Mutating a nanobody against a bacterial DUF559 domain-containing protein

The target, a bacterial DUF559 domain-containing protein or one domain of it: MHNHKHLEERRKELRKSLTPAEASLWKSLQRKQLKNRKFRRQHSINNFIVDFYCASEKLIVELDGAVHLDFAQQNYDYERTQILENLGFRIIRFENKLIFENLPEVLENIASHFKD

The starting nanobody: EVQVVESGGGLVQPGGSLRLSCAASGFTLVRYGYNMAWYRQAPGNQHERVAIISSPGSTFYPDSVKGRFTISRDNAKNTGYLQMNSLKSEDTAVYYCARLRGYTASFFDADYWGQGTQVTVSS

Backbone model:
Amino acid sequence: MHNHKHLEERRKELRKSLTPAEASLWKSLQRKQLKNRKFRRQHSINNFIVDFYCASEKLIVELDGAVHLDFAQQNYDYERTQILENLGFRIIRFENKLIFENLPEVLENIASHFKD
Amino acid sequence: EVQVVESGGGLVQPGGSLRLSCAASGFTLVRYGYNMAWYRQAPGNQHERVAIISSPGSTFYPDSVKGRFTISRDNAKNTGYLQMNSLKSEDTAVYYCARLRGYTASFFDADYWGQGTQVTVSS
């Protein structure tokens, strides 16, 4: 049984195949470009590092790669999600590929979770 | 009282076709901010997302099924579909319907999913 820190480090590696996708999404989120919401990158919540976070919306946005996860990592990702959602955060995830193939749809999906 | 029920699976020969259905109750399957997807799992493998349709109607497929599978929905019936053509033995799996918030590849990040329907492609 792996400890949570090791599994969190592996989760980050497996979910991000390339840094360009994160950079591309950030260019559209930074400086409140998406409906005047402030996002932060690589933010720590309850000892978890999340990819993007909007505090006013309690919204976490994460990028994941197309990878085959073993069962230990799948269970960790499920438990991590449950913990964060029990704390009141909403998590939405996107494949890295869609950042390059259809960024406007990704941004519209993110905005559709805003509370206004 | 939330329920997702997949149906339409079965045994089919290579090159054949099947149409899967996904009936949802207790929640809306596809609506603004929420997407519907089909995943499959073969014995010993992880779940693979094979189709997703967004609320506005955009669709996405992995290269392994692109051109052969078509996802659709009937929002009035709260039902989703997966048309599978030119089936191969590699398509043999249990197929699950799921409701998503984004476009995750991970099955266990879905809001809801069903028990699955078996598709077997064998001569």
């Amino acid at each position: 049984m792996h400890n949570h820190k090791h599994l969190e480090e592996r989760r980050k590696e497996l979910r991000k195949s390339l840094t360009p996708a994160e950079a591309s999404l950030w260019k559209s989120l930074q400086r409140k470009q998406l409906k005047n919401r402030k996002f932060r990158r690589q933010h720590s919540i309850n000892n978890f590092i999340v990819d993007f976070y909007c505090a006013s919306e309690k919204l976490i946005v994460e990028l994941d790669g197309a990878v085959h996860l073993d069962f230990a990592q799948q269970n960790y990702d499920y438990e991590r999600t449950q913990i964060l959602e029990n704390l009141g955060f909403r998590i939405i995830r996107f494949e890295n590929k869609l950042i390059f193939e259809n960024l406007p749809e990704v941004l519209e999906n993110i905005a559709s979770h805003f509370k206004d | 009282e939330v329920q997702v029920v997949e149906s339409g699976g079965g045994l089919v020969q290579p090159g054949g076709s099947l149409r899967l259905s996904c009936a949802a109750s207790g929640f809306t399957l596809v609506r603004y901010g929420y997407n519907m997807a089909w995943y499959r799992q073969a014995p010993g493998n992880q779940h693979e997302r094979v189709a997703i349709i967004s609320s506005p109607g955009s669709t996405f497929y992995p290269d392994s099924v692109k051109g052969r599978f078509t996802i659709s929905r009937d929002n009035a019936k709260n039902t989703g579909y997966l048309q599978m053509n030119s089936l191969k033995s590699e398509d043999t799996a249990v197929y699950y319907c799921a409701r998503l918030r984004g476009y995750t590849a991970s099955f266990f990040d879905a809001d809801y999913w069903g028990q699955g329907t078996q598709v077997t492609v064998s001569s």

The site combines target strands, notably Arg90 to Glu95, with nearby helices and loops. The binder's CDR3 loop pairs backbone to backbone with target Arg93. CDR1 lies against target Glu108, Ser112 and His113, while CDR2 meets Leu98, Asn102 and Glu105. Residues are numbered sequentially along each chain, without an antibody numbering scheme.

Every structure and outcome here is a model's prediction, and none comes from an experiment. Each mutant is made from the baseline, the best design so far, and compared with it.

1. Is T104W an upgrade? No, a predicted downgrade. In CDR3, Thr104 hydrogen-bonds to target Asp64, rests against Arg93 and pairs with that arginine's backbone. With tryptophan there, the binder cannot be placed confidently. A plausible reading is that the large ring fits poorly where the two backbones run close together, and it also removes a hydroxyl. Thr104 stays.

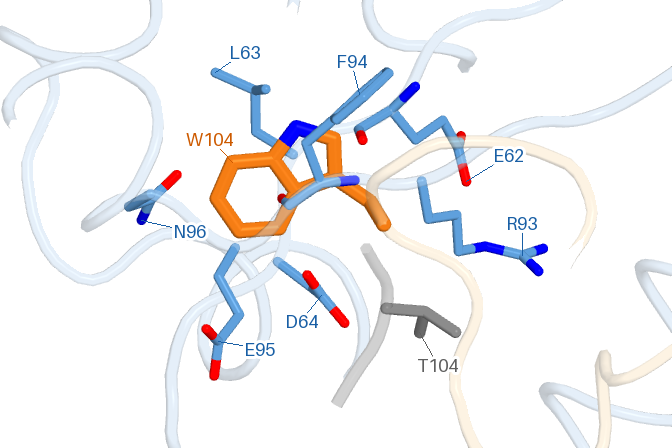
T104W is laid onto the baseline pose, with the old side chain gray, the new one orange and target residues, including Asp64, Arg93 and Glu95, blue. Each close-up shows one of several predicted models, with close polar atoms joined by dashes; the discussion ignores those that don't recur across predictions.

2. Is Y34N a gain or a loss for predicted binding? Seemingly a loss. Tyr34 in CDR1 leans on target His113, and the mutant has no reliable pose. Asparagine is shorter and more polar, so it probably cannot supply the broad surface that an aromatic ring offers a histidine. The baseline keeps Tyr34.

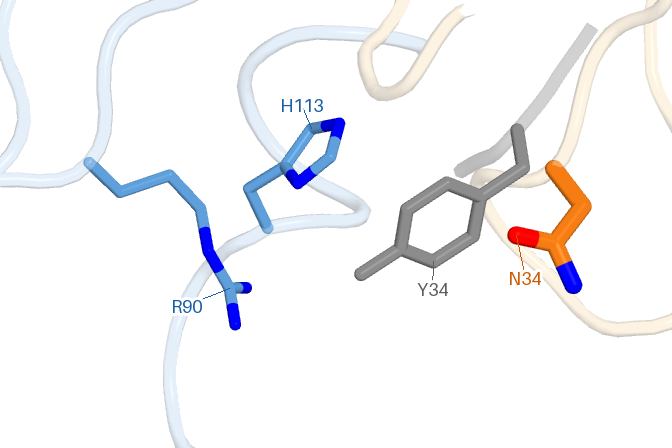
Y34N is overlaid on the baseline pose beside target Arg90 and His113.

3. Do T104V and S106G together push the computed affinity up or down? Down. Valine keeps the shape of Thr104 but lacks the hydroxyl to bond with target Asp64. Nearby in CDR3, Ser106 only grazes Asp64, and glycine could loosen the loop. The mutant's pose is uncertain, and neither mutation can be blamed alone. Both are dropped.

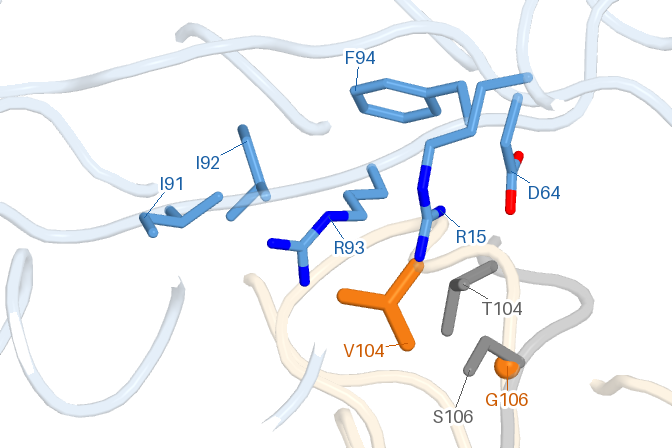
T104V and S106G are laid onto the baseline pose near target Asp64, Ile92 and Arg93.

4. Would you rate T104S as positive, negative or null for modelled affinity? Positive, most likely. Serine keeps the hydrogen bond to target Asp64, along with the packing and backbone pairing at Arg93. Elsewhere, binder Arg101 loses its packing against target Ile92, so the contacts do not explain the gain. Perhaps a hydroxyl without threonine's methyl group sits more easily against the strand. T104S enters the baseline.

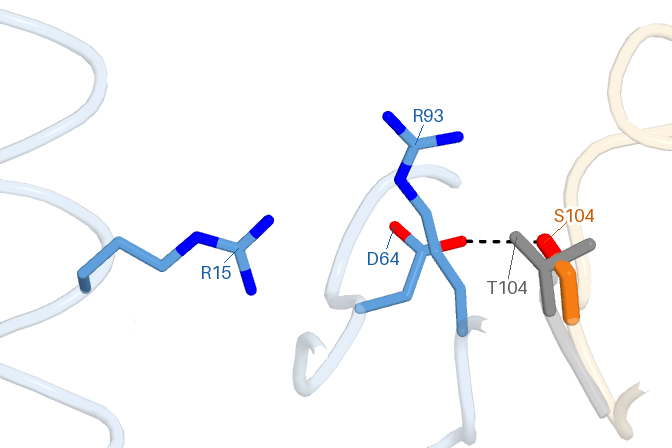
T104S is shown with target Arg15, Asp64 and Arg93.

5. In which direction do Y32R and S106N shift affinity? Upward; predicted affinity likely rises. In CDR1, Tyr32 hydrogen-bonds to target Glu108 and lies against it and Ser112. Arg32 keeps the Ser112 contact and forms a salt bridge with Glu108, despite the nearby positive charge of target Lys35. In CDR3, Asn106 brushes target Leu69 and Gln74 as well as Asp64. The salt bridge is a tempting explanation, but the two effects cannot be separated. Both mutations carry forward.

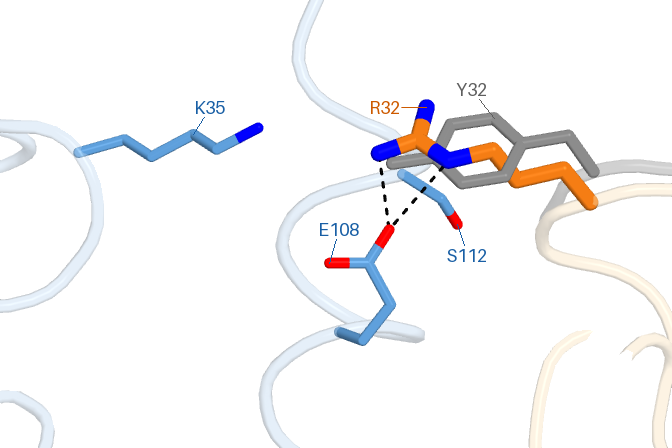
Y32R is shown with target Lys35, Glu108 and Ser112.

6. Is the mutant with R101D and Y103K better, worse or the same as the baseline? Far worse, by prediction. In CDR3, Arg101 forms a salt bridge with target Glu85, bonds to the Ile91 backbone and lies along Ile92 and His113. Tyr103 covers target Phe94 and Leu98 and hydrogen-bonds to Glu105. No dependable pose emerges for the mutant. Aspartate might repel Glu85, and lysine might bring a charge onto a hydrophobic patch; either or both could be responsible. Neither is kept.

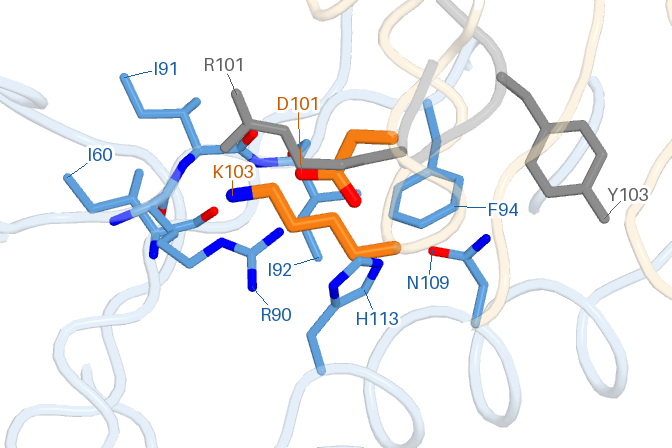
R101D and Y103K are overlaid on the baseline pose near target Arg90, Ile92, Phe94 and His113.

7. Is F108L an upgrade? No, more of a sidegrade in the prediction. Phe108 in CDR3 only skims target Gln74 and Tyr78, whereas leucine settles against both. Binder Gly33 also gains a backbone hydrogen bond to target Ser112, yet the added contacts bring no clear benefit. Either hydrophobic side chain seems acceptable here, and Phe108 remains.

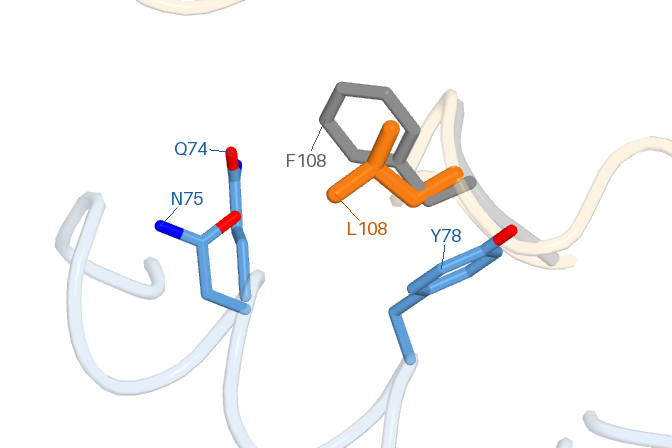
F108L is shown with target Gln74, Asn75 and Tyr78.

8. Is S54K a gain or a loss for computed binding? Seemingly a large loss. Ser54 in CDR2 hydrogen-bonds to target Glu105. Lysine might look like a natural partner for that glutamate, but the mutant cannot be positioned with confidence. The likely lesson is that an opposite charge is little help when the side chain is too long for the space. Ser54 stays.

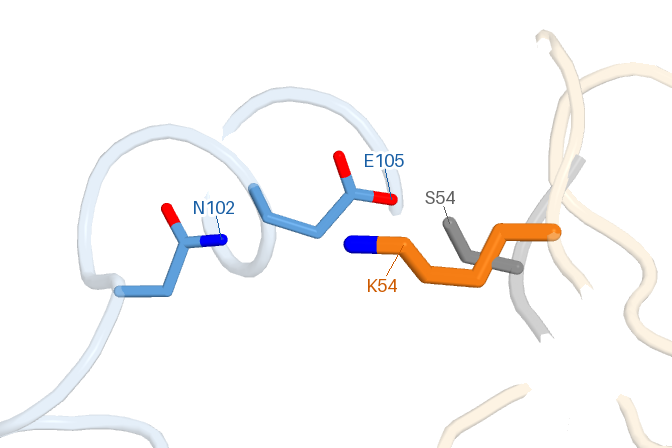
S54K is shown with target Asn102 and Glu105.

9. Do S54N and S58N push the expected affinity up or down? Down, and a long way. Both CDR2 serines hydrogen-bond to target Glu105. Asparagine can donate hydrogen bonds too, but its bulkier amide may not reproduce the geometry of a short hydroxyl. The mutant lacks a trustworthy pose, and each mutation's share of the loss is unknown. Both serines are retained.

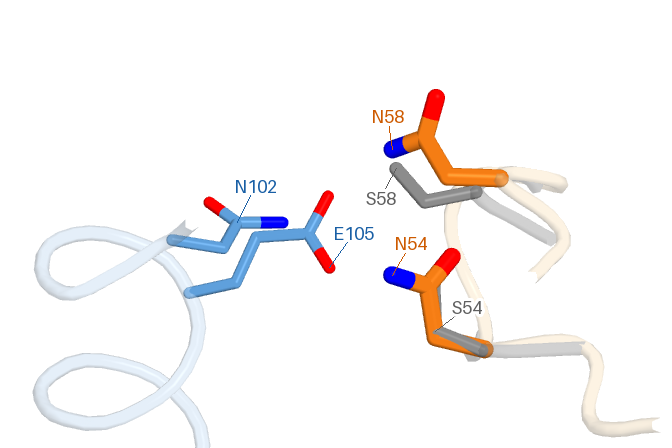
S54N and S58N are laid onto the baseline pose beside target Asn102 and Glu105.

10. Is Y103L positive, negative or null for predicted affinity? Null, most likely. Leucine gives up tyrosine's hydrogen bond to target Glu105, but still covers Phe94 and Leu98, and its backbone pairs with Glu95 as well as Arg93. Other contacts come and go, with the binder's Arg32 salt bridge among the losses. Hydrophobic packing and backbone pairing appear to matter more here than the hydroxyl. The baseline keeps Tyr103.

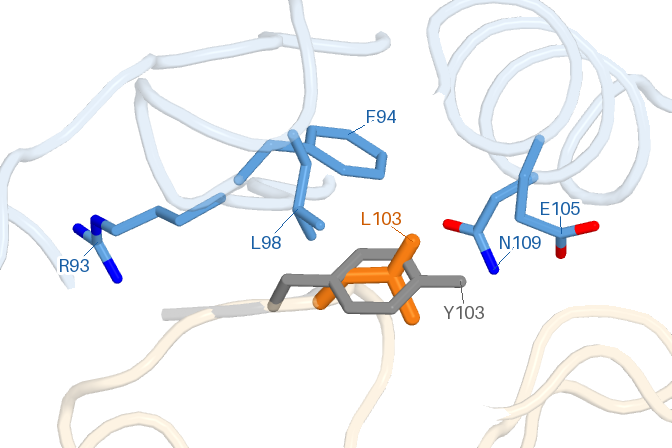
Y103L is shown with target Arg93, Phe94, Leu98 and Glu105.

11. Which way does S104T shift affinity? Downward; computed affinity likely drops. The restored threonine keeps the hydrogen bonds to target Asp64 and the Arg93 backbone but loses serine's packing against Arg93. Binder Arg32 also switches its salt bridge from target Glu108 to Asp116. This agrees with the fourth mutant and again suggests that the smaller, unbranched residue fits better. Ser104 stays.

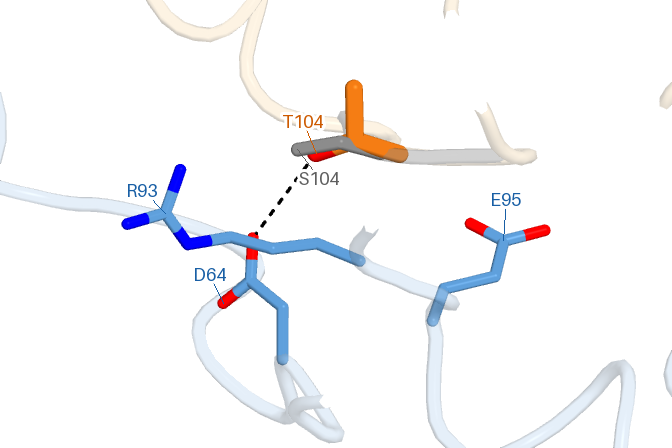
S104T is shown with target Asp64, Arg93 and Glu95.

12. Is D109R better, worse or the same as the baseline for modelled binding? Worse. Asp109 in CDR3 forms a salt bridge with target Arg93 while sitting near the negative Asp64. Arginine reverses this arrangement, bridging to target Asp64 and Asp77 but lying against the positive Arg93. Binder Arg32 also loses its bridge to target Glu108. Pairing with Arg93 may be worth more than the new bridges, and Asp109 is kept.

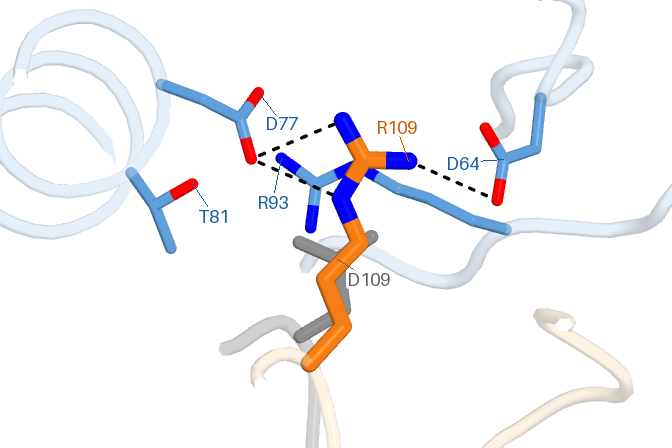
D109R is shown with target Asp64, Asp77, Thr81 and Arg93.

13. Is N106T an upgrade? No, a computed downgrade. Asn106 makes only glancing contact with target Asp64, Leu69 and Gln74, while threonine forms a hydrogen bond to Asp64. Binder Gln46 and Arg101 gain contacts too, so the interface offers no clear reason for the loss. Branching close to the backbone may suit this part of CDR3 poorly. Asn106 stays.

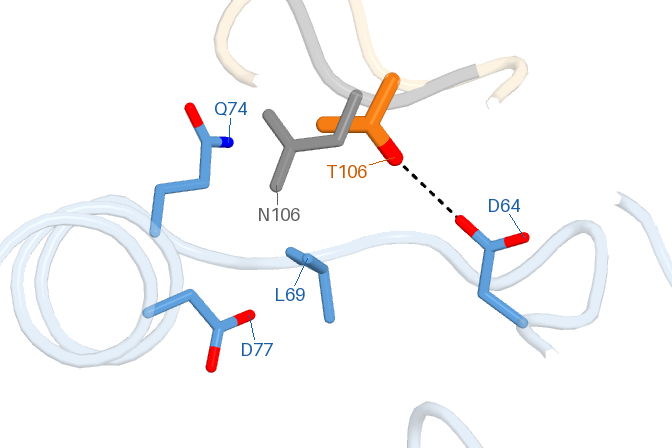
N106T is shown with target Asp64, Leu69, Gln74 and Asp77.

14. Is G102A a gain or a loss for expected binding? Seemingly a loss. Gly102 in CDR3 passes lightly over target Ile92, Arg93, Phe94 and Asn109. Alanine presses against Phe94, while binder Phe60 loses its contact with target Asn102. Even a methyl group may nudge the binder out of position or restrict the loop's shape. Gly102 is retained.

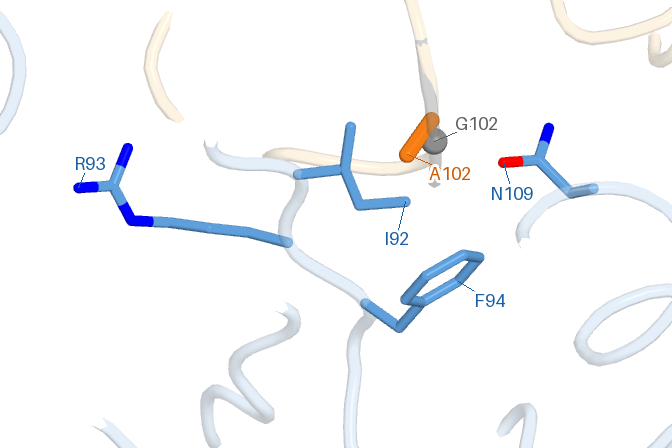
G102A is shown with target Ile92, Arg93, Phe94 and Asn109.

15. Does G102P push predicted affinity up or down? Sharply down. Glycine's light contact with the target strand gives way to a mutant with no convincing pose. Proline adds bulk, constrains the backbone and removes its amide hydrogen, right beside the binder residues that pair with target Arg93. Together with the alanine result, this suggests a need for glycine's small size or flexibility. The baseline is unchanged.

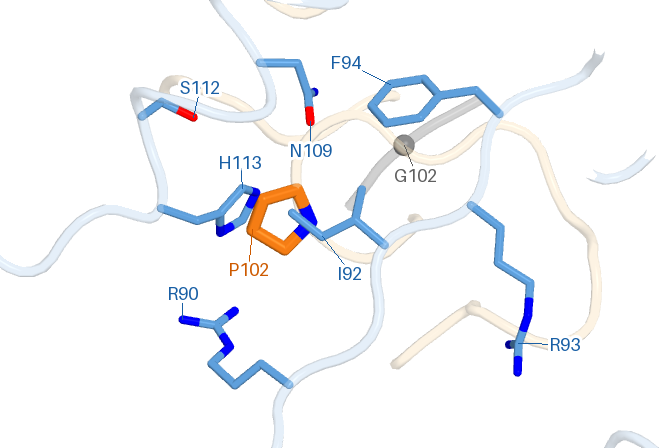
G102P is overlaid on the baseline pose near target Ile92, Arg93, Phe94 and Asn109.

16. Would you rate G33K with Y34I as positive, negative or null for computed affinity? Strongly negative, most likely. In CDR1, the Gly33 backbone hydrogen-bonds to target Asn109 and His113, while Tyr34 rests on His113 and bonds to Arg90. The mutant's placement is unreliable. Lysine may crowd a close backbone approach, and isoleucine removes the ring, as Y34N does, but their separate costs are unknown. Neither carries forward.

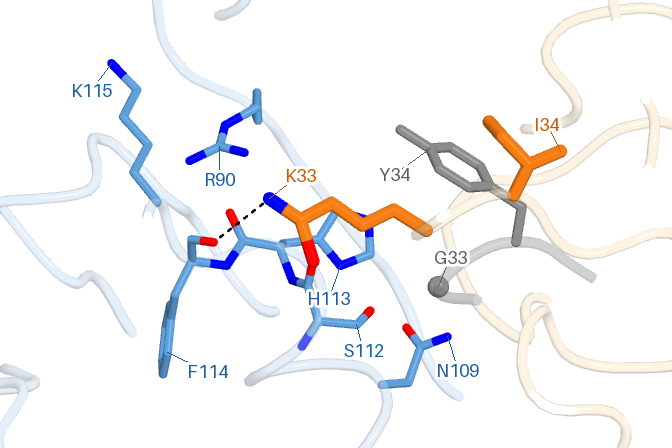
G33K and Y34I are shown with target Arg90, Asn109, Ser112 and His113.

17. In which direction does N106Y shift affinity? Upward; predicted affinity likely rises a great deal. Where Asn106 only brushes the target, tyrosine lies against Leu69, Gln74, Asp77 and Arg93 and hydrogen-bonds to Asp77. Its ring probably fills space that the smaller residues leave open, with the hydroxyl anchoring its tip. In CDR2, Pro56 gains contact with target Glu105 and Ser58 bonds to Asn102. Binder Asp109 loses its packing against Arg93 but keeps the salt bridge. N106Y joins the baseline.

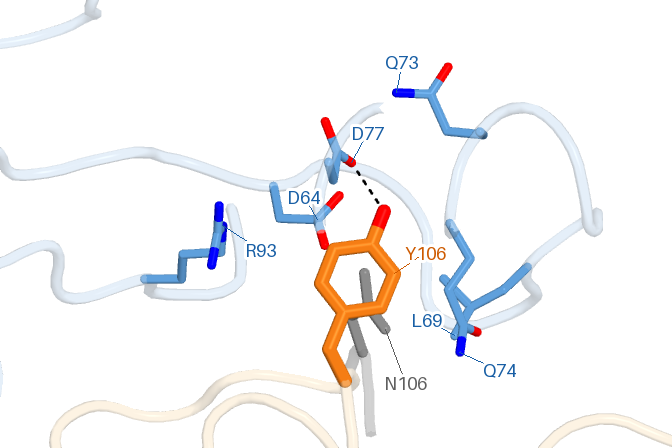
N106Y is shown with target Leu69, Gln74, Asp77 and Arg93.

The best design overall carries Y32R, T104S and S106Y, the last by way of asparagine. It is predicted to bind far better than the start, and its interface is modelled with confidence.

Its sequence: EVQVVESGGGLVQPGGSLRLSCAASGFTLVRRGYNMAWYRQAPGNQHERVAIISSPGSTFYPDSVKGRFTISRDNAKNTGYLQMNSLKSEDTAVYYCARLRGYSAYFFDADYWGQGTQVTVSS

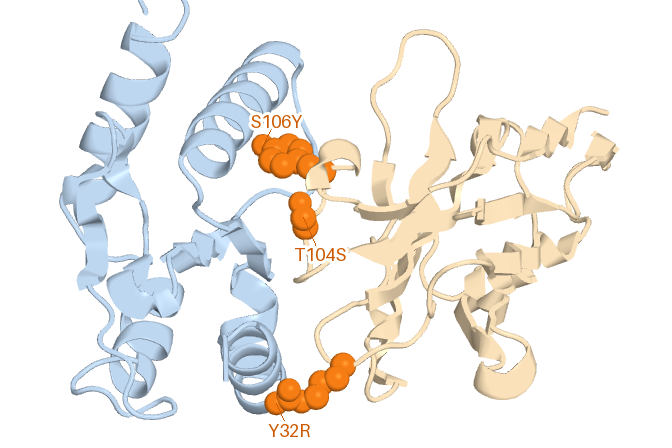
The whole final complex is shown with the target pale blue, the binder pale orange and the side chains that differ from the start as orange spheres.

So what does this target want from a binder? The predictions favor a CDR3 that lies close along the target strand around Arg93. That means glycine at binder position 102, a hydrophobic tyrosine or leucine at 103 over target Phe94 and Leu98, and a small serine at 104. Bulk is rewarded at 106, where tyrosine reaches target Leu69, Gln74 and Asp77, while 108 accepts phenylalanine or leucine.

Around this core, the favored design pairs binder Asp109 with target Arg93, and binder Arg101, Arg32 and framework Arg49 with target Glu85, Glu108 and Glu95, respectively. Of these, only Asp109 is tested alone. CDR1 keeps Gly33 and an aromatic Tyr34 against target His113, and CDR2 offers the short hydroxyls of Ser54 and Ser58 to target Glu105.

The predictions argue against adding a side chain at binder position 102, bulk or branching at 104, threonine at 106, lysine at 54, losing the ring at 34 and reversing the charge at 109. They favor side chains that fit the available space, since an extra hydrogen bond or salt bridge does not always make a better design.